# Fitting a two-helix minibinder to an isochorismatase-like protein

The surface this binder covers is a patchwork of loops, short stretches of strand and bits of helix, with nonpolar side chains lying among charged groups and exposed backbone. It belongs to an isochorismatase-like domain-containing protein from Streptomyces.

The target sequence, which may be one domain of the protein: MAPVLLLIDLSKNLLAPGAVPDAAKVSAVIEGLLTRARSAGALVIHARPADGPGAAGPPGGPEEPGRGTLHRGPVDEPVVEWEGPHAFAGSGLAGLIPVGAEIIVAGAESEEGVRATALAALDRGHRVVLVRGAHASHRAGMARETEATLRAAGVVVVAPESVTFEGGGGPSDR

The starting minibinder: PPRPYTPREIQRMNRRAARPTQFKLEEEEAKGGKKYTPEEMAAEVSKLALAELLRELEEHRRQ

All structures and outcomes here are computed, so they are plausible predictions that no measurement has verified. Each mutant is made from the best design so far and compared with it, and only a swap that improves on it is carried forward.

## 1. N14E

Binder N14, in the first helix, hydrogen-bonds to the backbone of target D76 and rests against target P78. What happens with glutamate in its place?

The swap is strongly disfavored by the calculation. The mutant has no reliable placement on the target, so its contacts are unknown, but repulsion from the target's acidic D76 and E77 is a plausible cause.

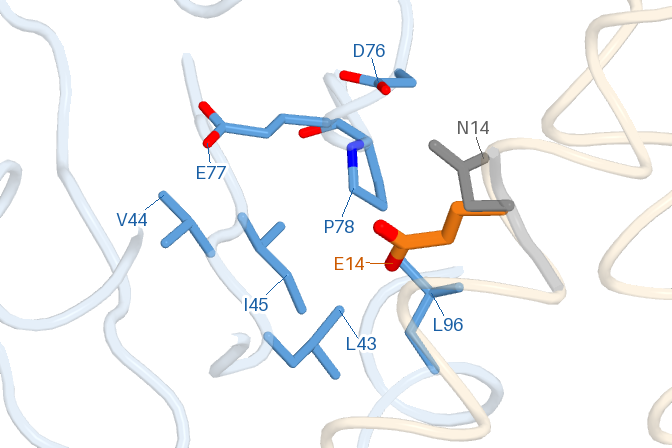
N14E laid onto the earlier pose near target D76, E77 and P78, with the old side chain gray, the new one orange and target residues blue. These views use one predicted model apiece and draw its polar contacts as dashes; the discussion ignores those that don't recur across predictions.

## 2. R8L

Can leucine stand in for binder R8, which hydrogen-bonds to the target backbone at A40 and F165?

This swap is predicted to be harmful, and the binder's position becomes uncertain. A leucine side chain cannot donate hydrogen bonds, so an anchor is probably lost.

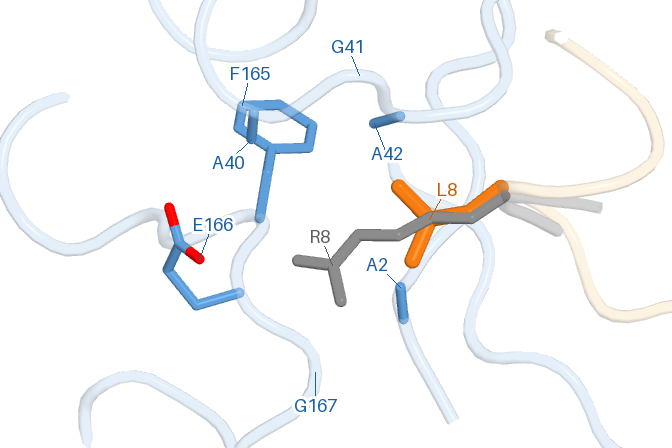
R8L beside target A40, F165 and E166.

## 3. N14M

How does methionine fare in place of binder N14, with its backbone hydrogen bond to target D76 and contact with P78?

The calculation strongly favors it, making this mutant the best design so far. M14 lies against target D76 and P78, while binder L50 loses contact with target V80. A long, flexible, uncharged chain seems to fit this loop well enough to outweigh the missing hydrogen bond.

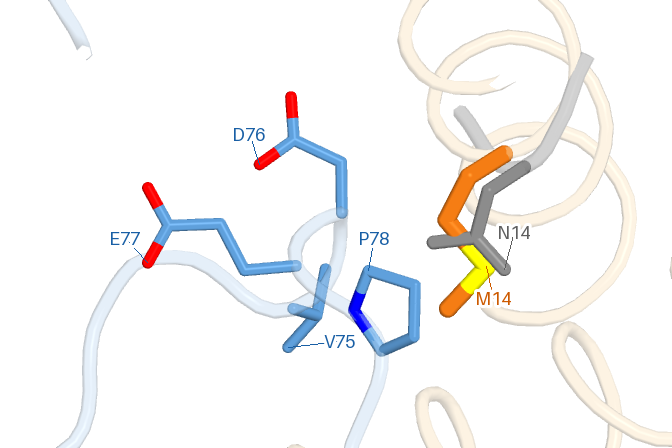
N14M along target V75, D76, E77 and P78.

## 4. V45I

In the second helix, binder V45 leans on target V75. Does isoleucine's extra carbon matter?

The swap is predicted to be neutral and is left behind. I45 meets the same valine and finds no new partner.

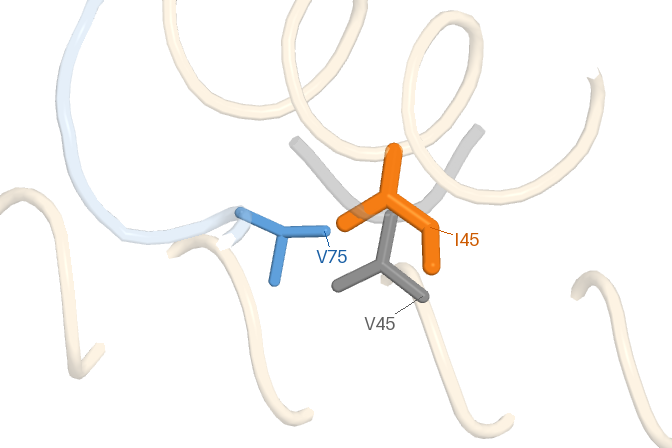
V45I next to target V75.

## 5. R61M

Near the binder's C-terminus, R61 hydrogen-bonds to the backbone of target G95. What does methionine do here?

It is predicted to be very harmful. M61 makes no lasting contact with the target, which suggests that arginine's polar tip helps tether this end of the helix.

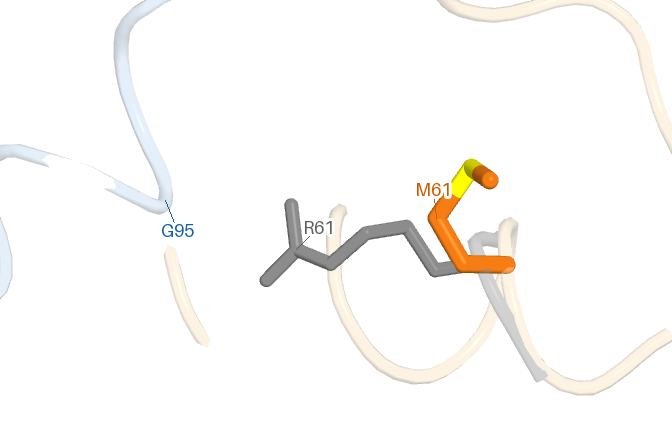
R61M near target G95.

## 6. P20A

Binder P20 sits in the first helix, without consistent target contact. Does a swap to alanine register?

It is favored by the calculation and joins N14M in the best design so far. A20 also stays off the target, so contacts do not explain the gain. Proline disrupts helical hydrogen bonding, and alanine may steady the helix.

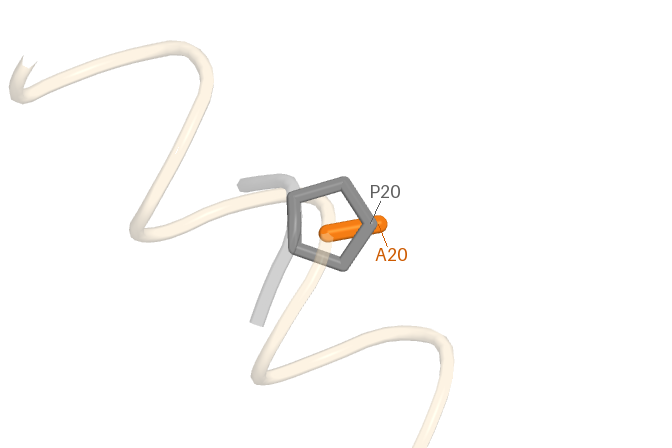
P20A, with no target residue close enough to draw.

## 7. E56R

What if the charge is reversed at binder E56, a second-helix residue with no regular partner on the target?

The calculation disfavors this mutant. R56 has no such partner either, so the cause may lie within the binder, perhaps in a poorer charge balance along its helix.

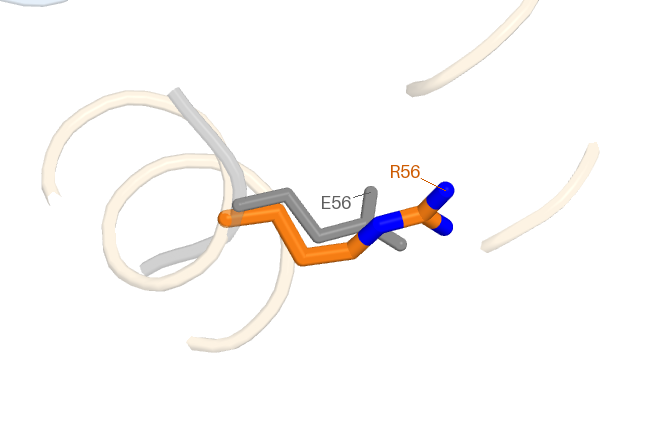
E56R, with no target residue within drawing range.

## 8. A42R

Binder A42, in the second helix, only grazes target V75. What comes of a much longer arginine?

The predicted effect is negligible, and alanine stays. R42 settles against target V75 but brings its positive charge near target R72. Elsewhere, binder E39 gains a salt bridge to that arginine, and binder R8 loses contact with target A2. These changes may cancel out.

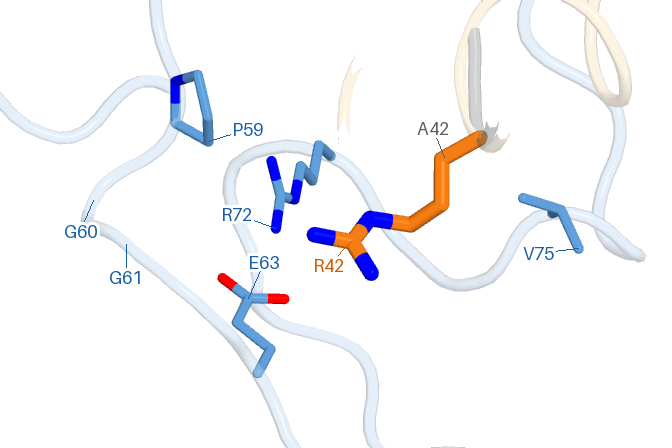
A42R near target R72 and V75.

## 9. S46R

One turn along, binder S46 brushes target V75 and V79. How does arginine do there?

The calculation has no real preference, so serine remains. R46 contacts both valines more fully and hydrogen-bonds to the backbone of target G73. The cost of immobilizing a flexible side chain may offset those gains.

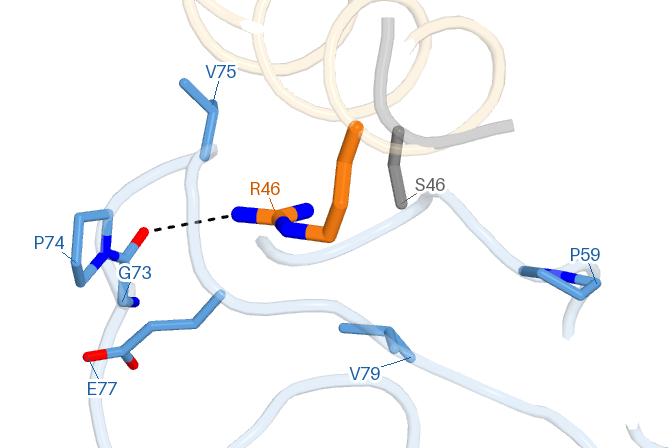
S46R among target G73, V75 and V79.

## 10. V45I

With P20A in place, binder V45 still rests on target V75. How does isoleucine behave in this background?

Again it is predicted to be harmless, with no gain to carry forward. Target V75 remains its only partner, so the added carbon apparently has little to do.

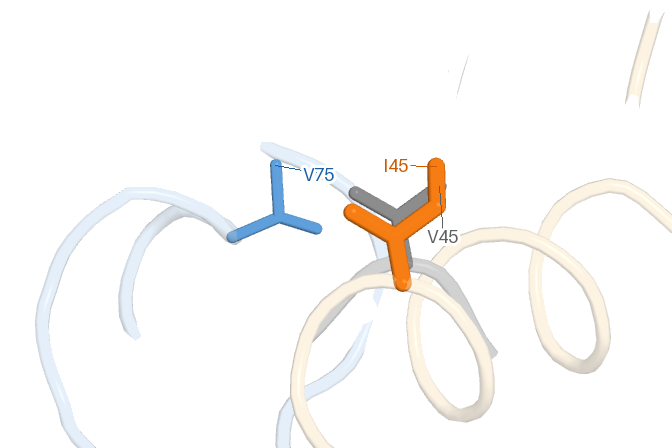
V45I and target V75.

## 11. P7A

At the start of the first helix, binder P7 nestles among target M1, V4, L43 and P98. What follows from trimming it to alanine?

Little changes in the calculation, and proline is retained. A7 keeps target L43 and P98 while losing M1 and V4, suggesting that the latter contacts are dispensable.

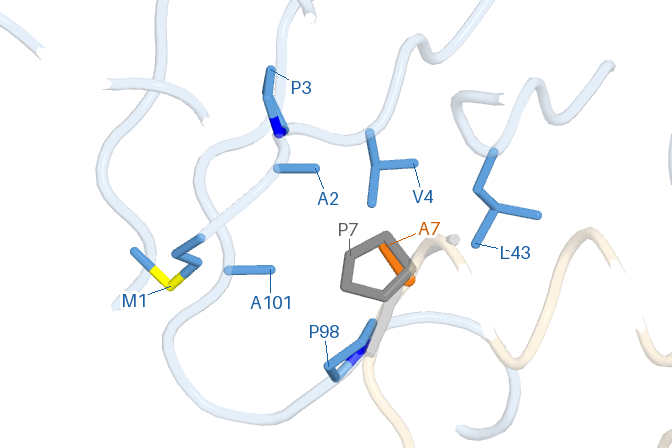
P7A with target M1, V4, L43 and P98.

## 12. L54E

Binder L54 lies against target G95 and L96. What does a charged glutamate do at this second-helix position?

The swap is predicted to be harmless, though not helpful, and is dropped. E54 only skims target G92 and L96. The site may be open enough to water to tolerate a charge.

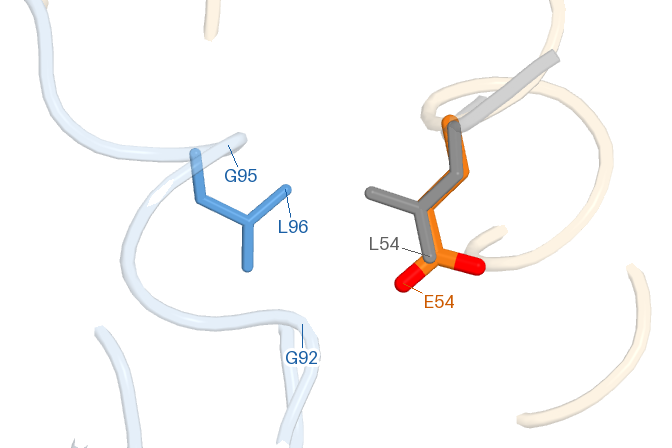
L54E beside target G92, G95 and L96.

## 13. M14I

Binder M14 now stretches across target D76, E77 and P78. Can isoleucine, also nonpolar and similar in size, do that job?

This mutant is strongly disfavored by the calculation. I14 reaches only target P78. Shape is the likely issue, since isoleucine branches next to the backbone and lacks methionine's reach.

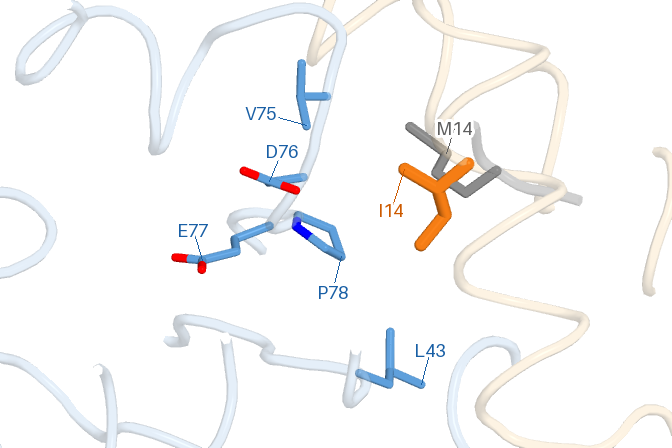
M14I by target D76, E77 and P78.

## 14. T6S

Binder T6, in the loop just before the first helix, makes glancing contact with target P98. Does serine change anything?

The calculation rates the two about equally, so threonine stays. S6 keeps the same light contact, and threonine's methyl group appears to contribute little.

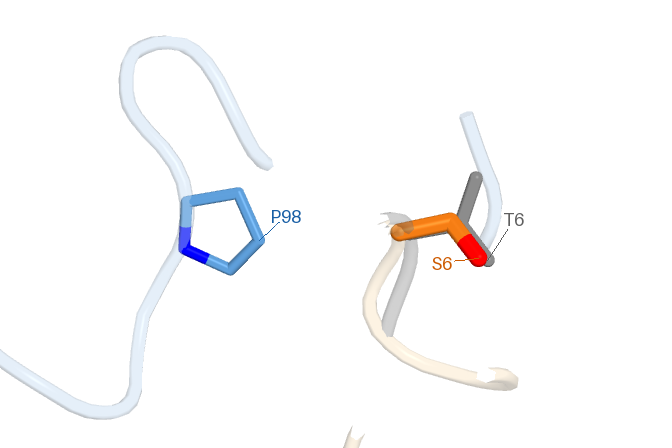
T6S near target P98.

## 15. T6V

What about valine, close to threonine in shape, where binder T6 brushes target P98?

The swap is predicted to be very harmful, leaving no trustworthy model of the complex. Threonine and serine share a hydroxyl that valine lacks. That group may cap the first helix, accepting a hydrogen bond from its exposed backbone and steadying the nearby interface residues.

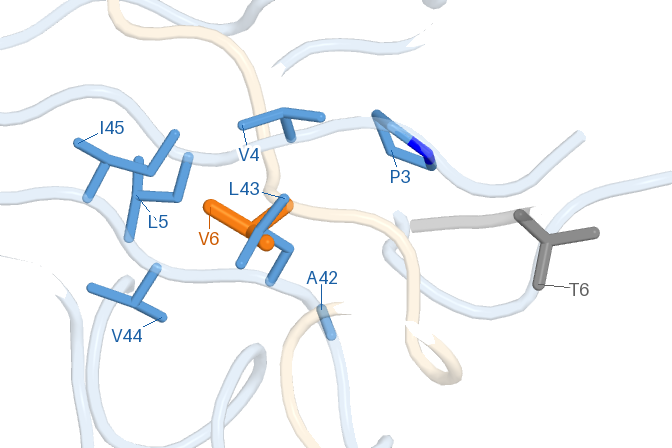
T6V laid onto the earlier pose, with target P3, V4 and L43.

## 16. L57I

Binder L57, late in the second helix, presses against target L96. Does its isomer isoleucine behave differently?

The predicted outcome is essentially unchanged, and leucine is kept. I57 makes only faint contact with target G95 and L96, so a snug fit seems optional here.

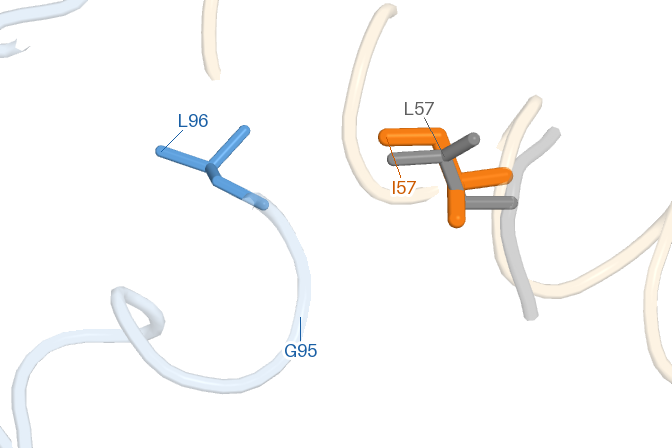
L57I beside target G95 and L96.

## 17. V45L

How does leucine compare with binder V45 as a partner for target V75?

It is disfavored by the calculation. L45 still touches that valine, so the contacts offer no explanation. Valine and isoleucine both branch next to the backbone, a shape that may suit this spot better.

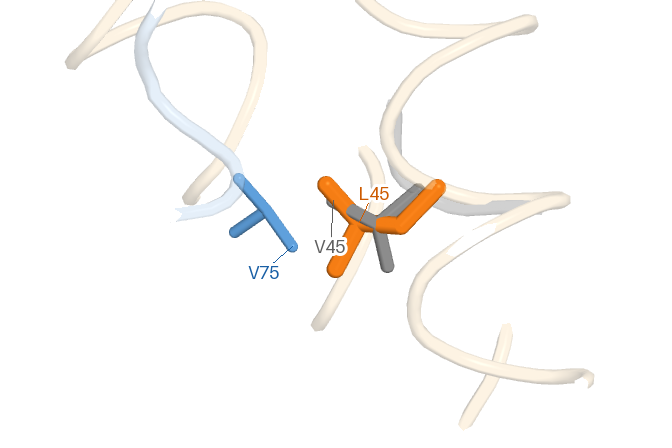
V45L against target V75.

## What this target wants from a binder

The best design overall is N14M+P20A, which the calculation strongly favors over the start, and its interface is predicted with confidence.

Its sequence: PPRPYTPREIQRMMRRAARATQFKLEEEEAKGGKKYTPEEMAAEVSKLALAELLRELEEHRRQ

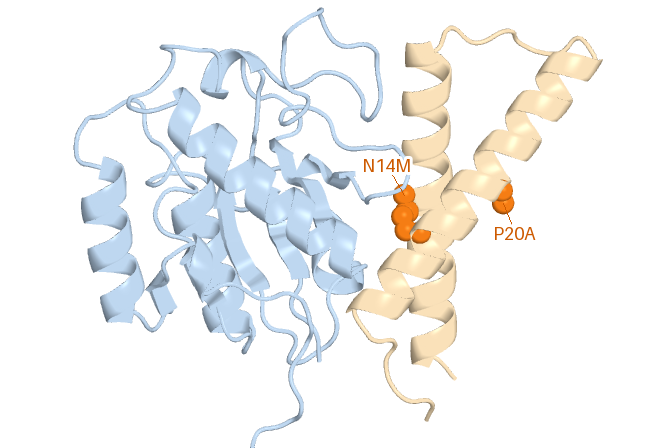
The final complex, with the target pale blue, the binder pale orange and the N14M+P20A side chains as orange spheres.

The predictions favor a first helix that lies closely along the target loop from V75 to P78. Binder position 14 does best with long, unbranched methionine, while glutamate and isoleucine are the swaps to avoid. Around it, binder Q11 hydrogen-bonds to the backbone of target D76, binder R15 forms a salt bridge with that aspartate, and binder A18 sits against the loop. Nonpolar binder P7 and I10 cover target L43 and P98, with alanine also tolerated at position 7.

On the second helix, binder L50, L53, L54 and L57 gather around target L96, although looser contact at either 54 or 57 is predicted to be harmless. Binder position 45 prefers valine or isoleucine to leucine opposite target V75. At binder positions 8 and 61, the calculation favors arginines, which can hydrogen-bond to the target backbone, over the nonpolar replacements tried. Extra arginines at 42 or 46 add contacts without predicted benefit.

Residues with little or no target contact matter too, probably by supporting the binder's own fold. Here the predictions favor a hydroxyl side chain at position 6, alanine over proline at 20, and glutamate over arginine at 56.